The target is a PIN domain-containing protein from Bacteroidales.

Target sequence: MKNSYLLDTHILIWLLDDDDRLSKNIREDIDYFQHLYLVSVESLREIVILQSLNKLSFNRTLDDIVSGLQERMIDIIPTQTNHIRALKNLPVPKINGKTHEEPFDRLLIAQAIADKHILISSDAKFPFYKEYGLHLLVNEK

Starting nanobody, numbered sequentially along the chain: DVQLVESGGGLVQPGGSLRLSCAASESISNIYVVAWYRQGPGEQRELVAVIRNDGRTYYADSVKGRFTISRDNAKNMVYLLMSNLRPEDTAVYYCNRGPRGPWGQGTQVTVSS

Predicted starting complex, target first:
Amino acid sequence: MKNSYLLDTHILIWLLDDDDRLSKNIREDIDYFQHLYLVSVESLREIVILQSLNKLSFNRTLDDIVSGLQERMIDIIPTQTNHIRALKNLPVPKINGKTHEEPFDRLLIAQAIADKHILISSDAKFPFYKEYGLHLLVNEK
Amino acid sequence: DVQLVESGGGLVQPGGSLRLSCAASESISNIYVVAWYRQGPGEQRELVAVIRNDGRTYYADSVKGRFTISRDNAKNMVYLLMSNLRPEDTAVYYCNRGPRGPWGQGTQVTVSS
Repeated sequence: MKNSYLLDTHILIWLLDDDDRLSKNIREDIDYFQHLYLVSVESLREIVILQSLNKLSFNRTLDDIVSGLQERMIDIIPTQTNHIRALKNLPVPKINGKTHEEPFDRLLIAQAIADKHILISSDAKFPFYKEYGLHLLVNEK
Repeated sequence: DVQLVESGGGLVQPGGSLRLSCAASESISNIYVVAWYRQGPGEQRELVAVIRNDGRTYYADSVKGRFTISRDNAKNMVYLLMSNLRPEDTAVYYCNRGPRGPWGQGTQVTVSS
């Protein structure tokens, strides 16, 4: 199987906003269709929820997000029972003495593990999941 | 270490057609992406068309509807059929797997009356 890459929610936002926090090489690979790139429907749900709570300055509508993904040949993938099973079995790491309690992040990680996607992220907590089977491409500025 | 070699360029009048060829040194079925780029005089190299091994294609807006990218796995070839050519299509055309080198010699396409 060719490598497939799952974008985390912030990577998606930075891609669509042309935000330079997304590294030049990752943006270039996406823009030139180098791999199979995927977005979870859960990232869309997270964006919509955060927008409704006024906790996100990202102003694109859902229709704009979907159109932007289609233009880039980025497929939106659903959440299925096997992803929930993976989440149930996903250990909770302690990071600086605290448990990681981010439900959107943990489901996304579980989905990446279950479907064997490489997760693209800048989140400092995600490397702690590598021992549980997460393959991670770190976005570095 | 797959080598991709461009050929098929030439001089053509506006409105004409030309087919470029990209020959691979190894089985094309193992190459996820083959793309055509072009570089006009004094210009940056730009993406023209992409074909993935799953058959999905992309075309730059400037060539959409006029150019067709295709692949022939049996011959290890990728083609760019260019129709209704315009002077602004004049460029050296390159095929490559990605946006970063190494680049071949390319094949010159000149559209001139």

All structures and outcomes here come from computational prediction and have not been tested experimentally.

We begin with R52I/R100I. In the nanobody, R52 of CDR2 rests against target M73, and R100 of CDR3 forms salt bridges with E28 and D29 on a target helix. The result is a large predicted loss. The model finds no reliable binding arrangement. Isoleucine cannot pair with carboxylates, which makes the missing salt bridges a plausible cause, although R52I may contribute.

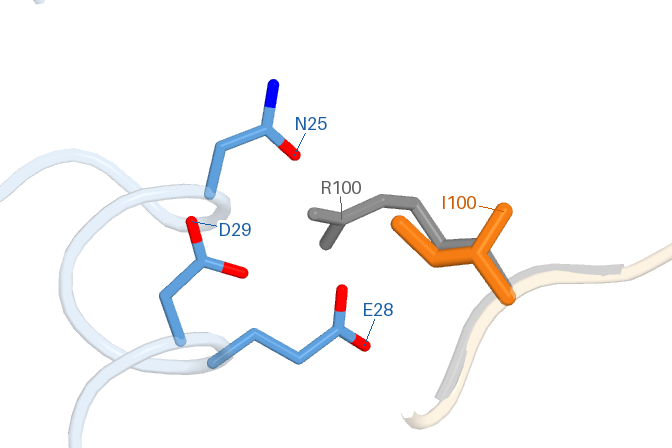
R100I near target N25, E28 and D29, with the mutant overlaid on the parent's pose (old side chain gray, new one orange, target residues blue). Here and below, any dashes link polar atoms that lie close in one sampled model; only those that persist from model to model count as bonds in the text.

In R56P/P99G, the outgoing CDR2 arginine contacts target M73 and pairs with D75, while the CDR3 proline lies against target E28, Y32 and Q34. The pair is predicted to be tolerated, with no real change, and the parent stays. Both new residues only graze the target. New contacts, from binder V50 to M73, Y58 to E71 and R100 to target Y32, may offset what is lost.

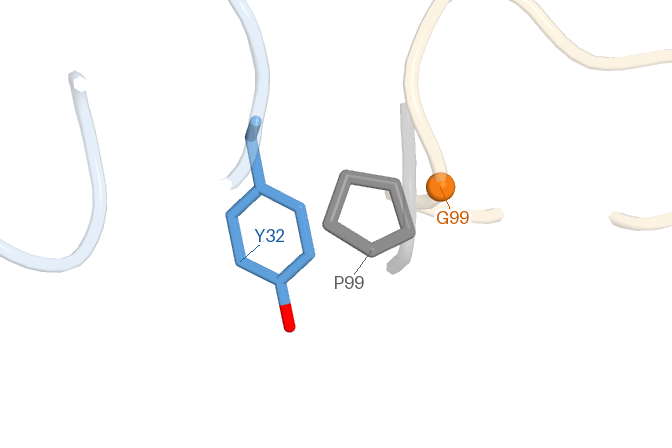
P99G beside target Y32, with the parent overlaid on the mutant's pose.

T57I/G98D changes two residues at the edge of the interface: T57 in CDR2 brushes target M73, and G98 in CDR3 brushes Q34. This mutant is a much better predicted binder and becomes the parent. I57 remains peripheral, but D98 packs against Q34, and binder R100 now lies against target E28 and Y32. Replacing a flexible glycine may steady CDR3, though the two mutations cannot be credited separately.

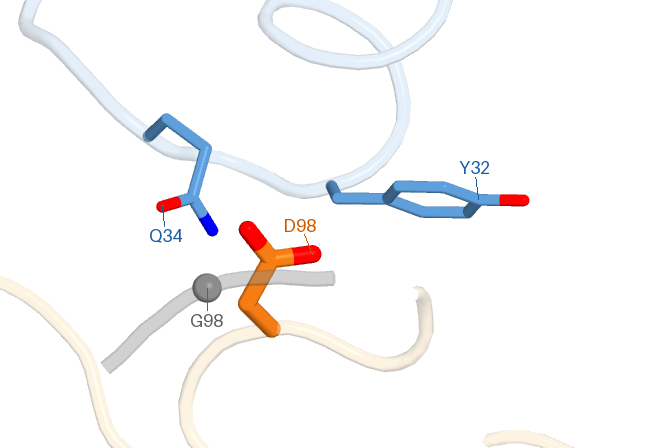
G98D with target Y32 and Q34.

R97H/D98L alters neighbours in CDR3. Both engage target Q34, R97 through a backbone hydrogen bond and D98 through packing. The combination is predicted to be severely damaging. H97 keeps the hydrogen bond, but L98 hardly reaches Q34, and binder R100 loses target Y32. A hydrophobic leucine may suit this polar spot poorly, but other contacts form, and the size of the loss is not well explained.

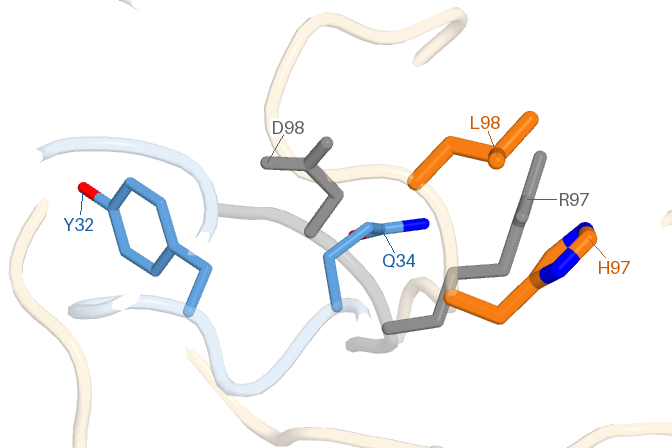
R97H/D98L with target Y32 and Q34.

Next comes Y32L/P99I. The binder's Y32, in CDR1, lies against target K2, Q34 and H35, while P99 touches the target's own Y32. There is a predicted gain, so both mutations pass into the parent. L32 packs against K2, H35 and L36. I99 spans target E28, Y32 and Q34 and makes a backbone hydrogen bond to Q34, as binder R97 loses its own and D98 loosens. Unlike proline, isoleucine has a backbone NH to donate, which may help alongside the added nonpolar contact.

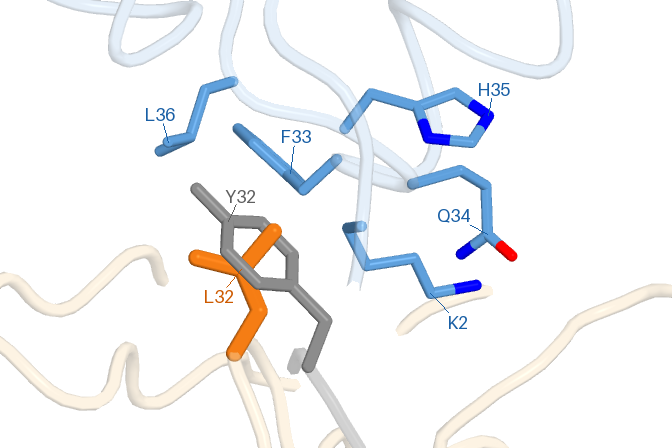
Binder Y32L among target K2, F33, Q34, H35 and L36.

L32K/I57V replaces that leucine, seated against target K2, H35 and L36, and shortens I57, which skims M73. The mutant is a far poorer predicted binder. K32 hydrogen-bonds to the backbone of K2 but gives up H35, while V57 stays marginal. A positive charge beside a lysine and a leucine is probably a poor match, and the new hydrogen bond does not rescue the mutant.

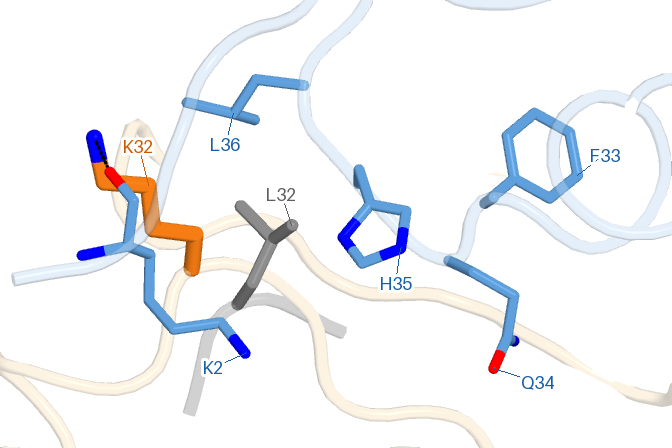
L32K among target K2, F33, Q34, H35 and L36.

In V33A/R97Y, the CDR1 valine packs against target F33, and R97 by now only grazes K2 and Q34. The pair is predicted to be advantageous and is carried forward. Neither A33 nor Y97 makes much contact, but binder R100 gains a hydrogen bond to the backbone of target N25 and a salt bridge with E28. The benefit may be indirect, coming from a better placement of CDR3.

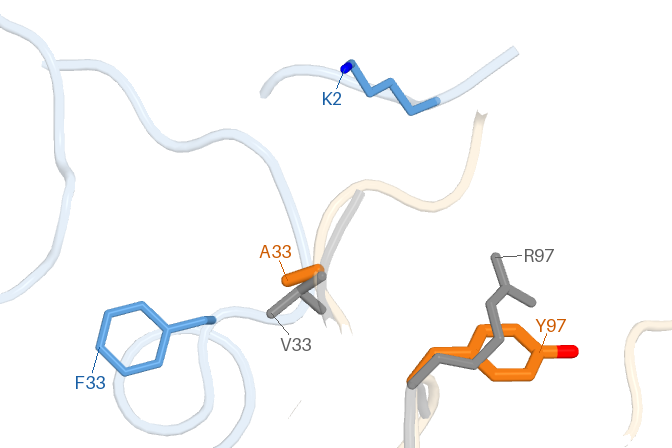
V33A/R97Y with target K2 and F33.

Consider L32Y/R100D. Binder L32 contacts target H35 and L36, and R100 engages N25, E28 and D29. A large predicted loss follows. No dependable pose emerges. Aspartate would bring a negative charge up to two target carboxylates, so repulsion is a likely factor, though the tyrosine may add to the damage.

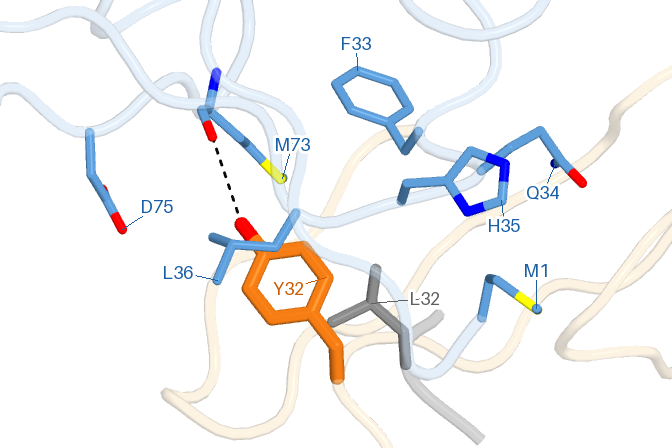
L32Y with target F33, Q34, H35, L36 and nearby residues.

R52V/R100L removes the binder arginine resting on target M73 and the one held by N25, E28 and D29. The prediction is again one of severe damage. The model cannot place the nanobody with confidence. All three mutants lacking R100 share this fate, which suggests that it anchors the complex, although each carries a second mutation.

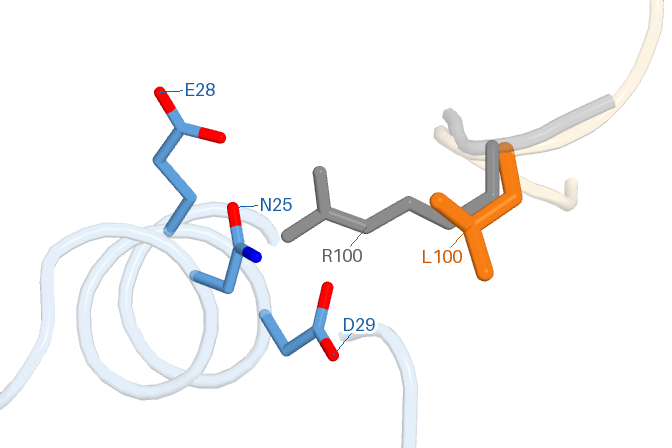
R100L near target N25, E28 and D29, with the mutant overlaid on the parent's pose.

L32F/Y58L swaps the leucine on target H35 and L36 for an aromatic residue, and does the reverse to CDR2's Y58, which lies on target F33. This gives a poorer predicted binder. F32 adds K2, and L58 reaches F33, E71 and M73, yet binder L47 loses target Y32 and R56 loses M73. The new side chains may shift the nanobody at the expense of existing packing.

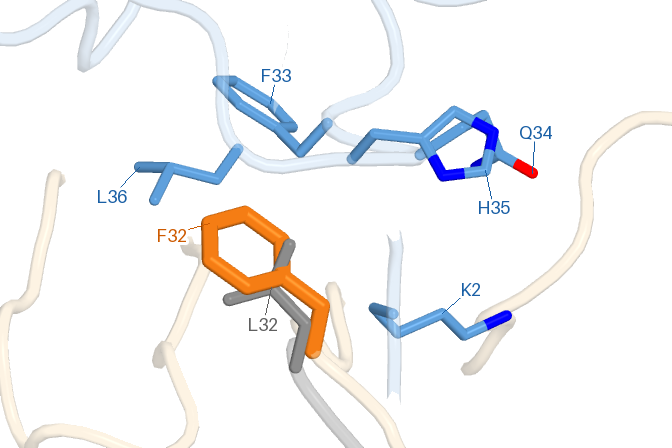
L32F among target K2, F33, Q34, H35 and L36.

A33Q/D98Y enlarges two binder residues that only skim the target, A33 at F33 and D98 at Q34. The outcome is a predicted loss. Q33 brushes target Y32, F33 and Q34, Y98 remains marginal, and binder R52 gains hydrogen bonds to the backbone of F33 and H35. These contacts do not explain the decline.

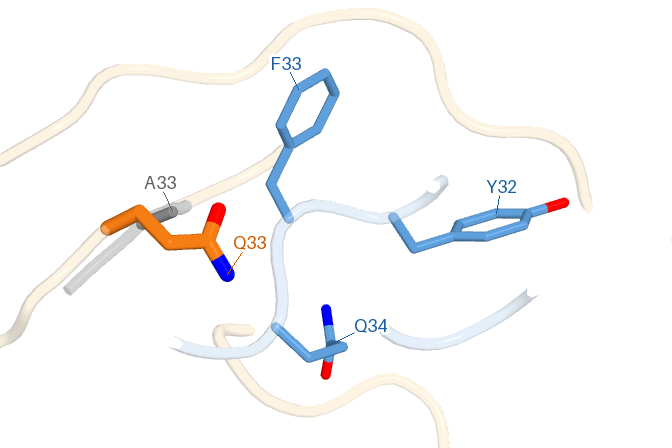
A33Q with target Y32, F33 and Q34.

In R56W/I57A, binder R56 starts out against target M73 and paired with D75, while I57 lightly touches M73. Predicted binding falls sharply. W56 keeps M73 but cannot form the salt bridge, and A57 has no lasting contact. The lost charge may matter, but the earlier mutant containing R56P was tolerated, so tryptophan's bulk or the loss of I57 could also be responsible.

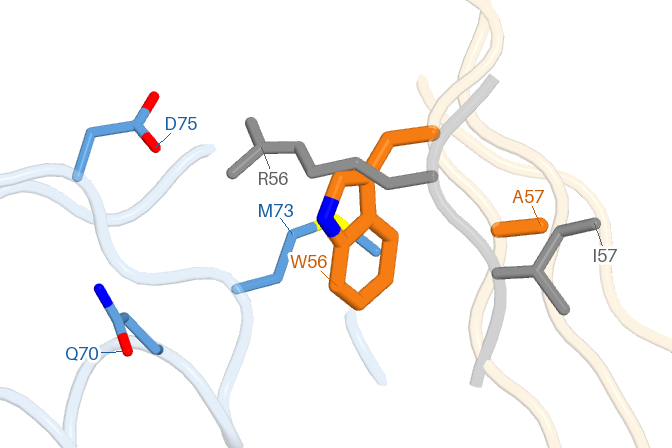
R56W/I57A with target Q70, M73 and D75.

L32A/Y58N shrinks the binder side chains that cover target H35 and L36, and F33, respectively. The pair is predicted to be damaging. A32 retains only H35, while N58 leaves F33, touching M73 and hydrogen-bonding to the backbone of E71. One polar bond probably cannot repay the loss of two hydrophobic contacts.

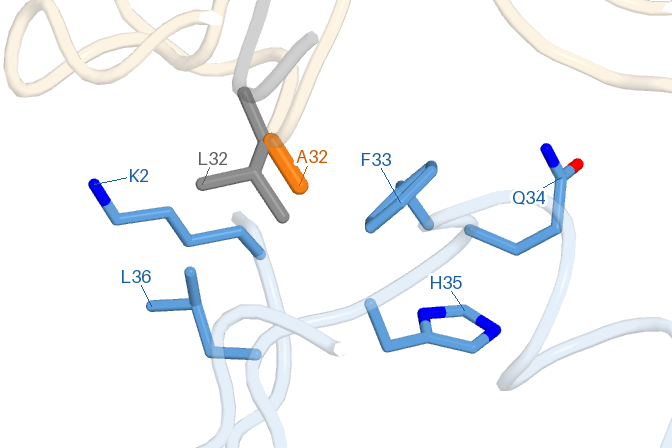
L32A among target K2, F33, Q34, H35 and L36.

Y58R/I99A changes the tyrosine on target F33 and the isoleucine spanning target E28, Y32 and Q34. It makes a poorer predicted binder. R58 contacts F33, E71 and M73 and hydrogen-bonds to the backbone of Q70 and E71. A99 keeps the backbone bond to Q34 but loses E28. Reduced packing at 99 or the missing ring at 58 may outweigh the additions.

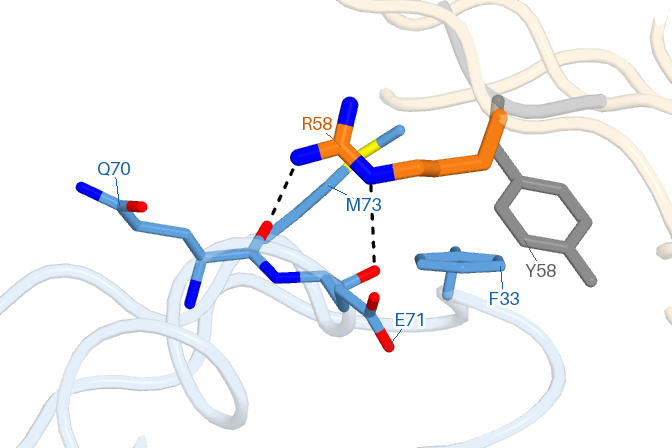
Y58R with target F33, Q70, E71 and M73.

R56S/Y58S puts serine in place of two CDR2 residues that together engage target M73, D75 and F33. The predicted loss is large. No convincing complex forms in the model. Serine is probably too short to replace either the ion pair or the aromatic packing, leaving CDR2 little to hold.

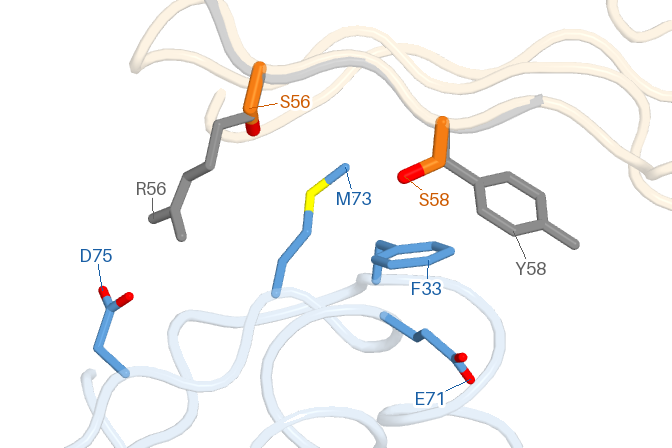
R56S/Y58S near target F33, E71, M73 and D75, with the mutant overlaid on the parent's pose.

L32Y/D98Y introduces tyrosines where binder L32 packs against target H35 and L36 and where D98 brushes Q34. The mutant is a much poorer predicted binder. Both tyrosines keep those contacts, so the contacts offer little explanation. A pose does survive here, which points to R100D as the reason it vanished in L32Y/R100D.

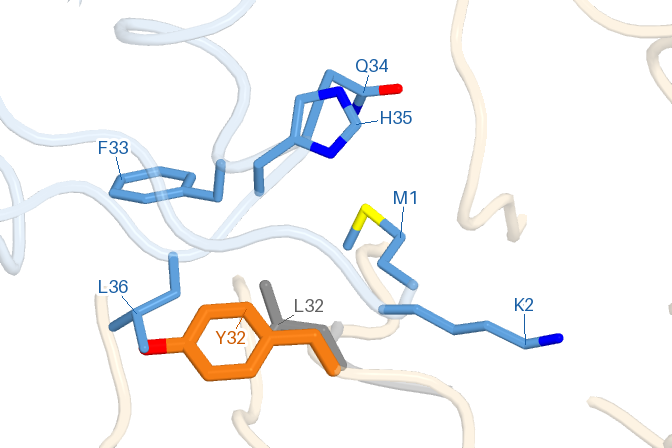
Binder L32Y with target K2, F33, Q34, H35, L36 and M1.

V50A/R56K trims the CDR2 valine on target F33 and replaces the arginine at M73 and D75. It is predicted to be tolerated, leaving binding about level, and the parent is kept. A50 still reaches F33, and K56 preserves the salt bridge, which binder R52 now joins. Binder Y58 takes up M73, while binder D54 comes unfavorably close to D75. The retained positive charge plausibly keeps this region intact.

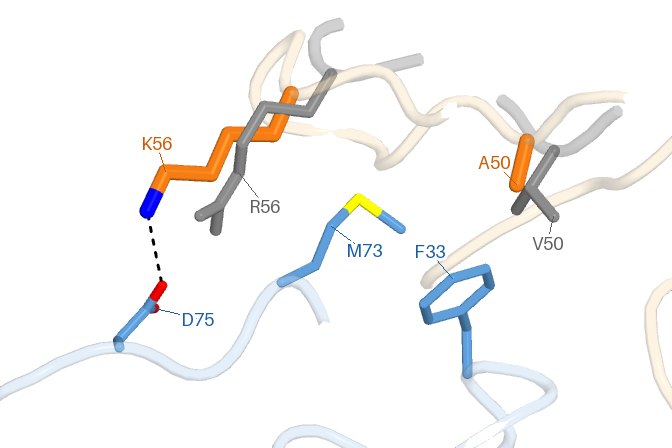
V50A/R56K with target F33, M73 and D75.

The best design overall carries Y32L/V33A/T57I/R97Y/G98D/P99I. It is a much better predicted binder than the starting nanobody, and its interface is modelled with confidence.

Final sequence: DVQLVESGGGLVQPGGSLRLSCAASESISNILAVAWYRQGPGEQRELVAVIRNDGRIYYADSVKGRFTISRDNAKNMVYLLMSNLRPEDTAVYYCNYDIRGPWGQGTQVTVSS

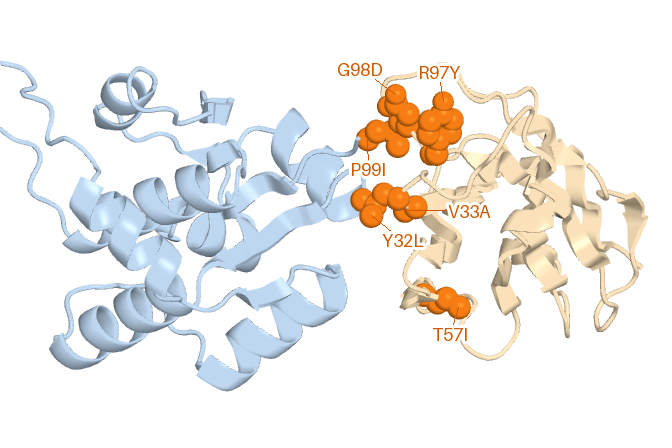
The final complex, with the target pale blue, the binder pale orange and the mutated side chains as orange spheres.

What does this target want? Because the mutations came in pairs, preferences at single positions are inferences. The predictions most clearly favor arginine at binder 100, facing target N25, E28 and D29. Next to it, they favor isoleucine at 99, packing along that helix and making a backbone hydrogen bond to Q34.

The target's Y32 and F33 call for hydrophobic and aromatic partners, supplied by framework Y37 and L47 and by V50 and Y58 in CDR2, with alanine tolerated at 50. Target H35 and L36 are best served by leucine at binder 32. Around target M73 and D75, the predictions favor keeping R52, with arginine or lysine at 56. Binder A33, I57, Y97 and D98 touch little, but each arrived with a predicted gain and is worth retaining.

The predictions argue against acidic or aliphatic residues at 100, lysine, alanine or aromatic rings at 32, bulky hydrophobic residues at 98, and replacing Y58, even when its substitute reaches more of the target.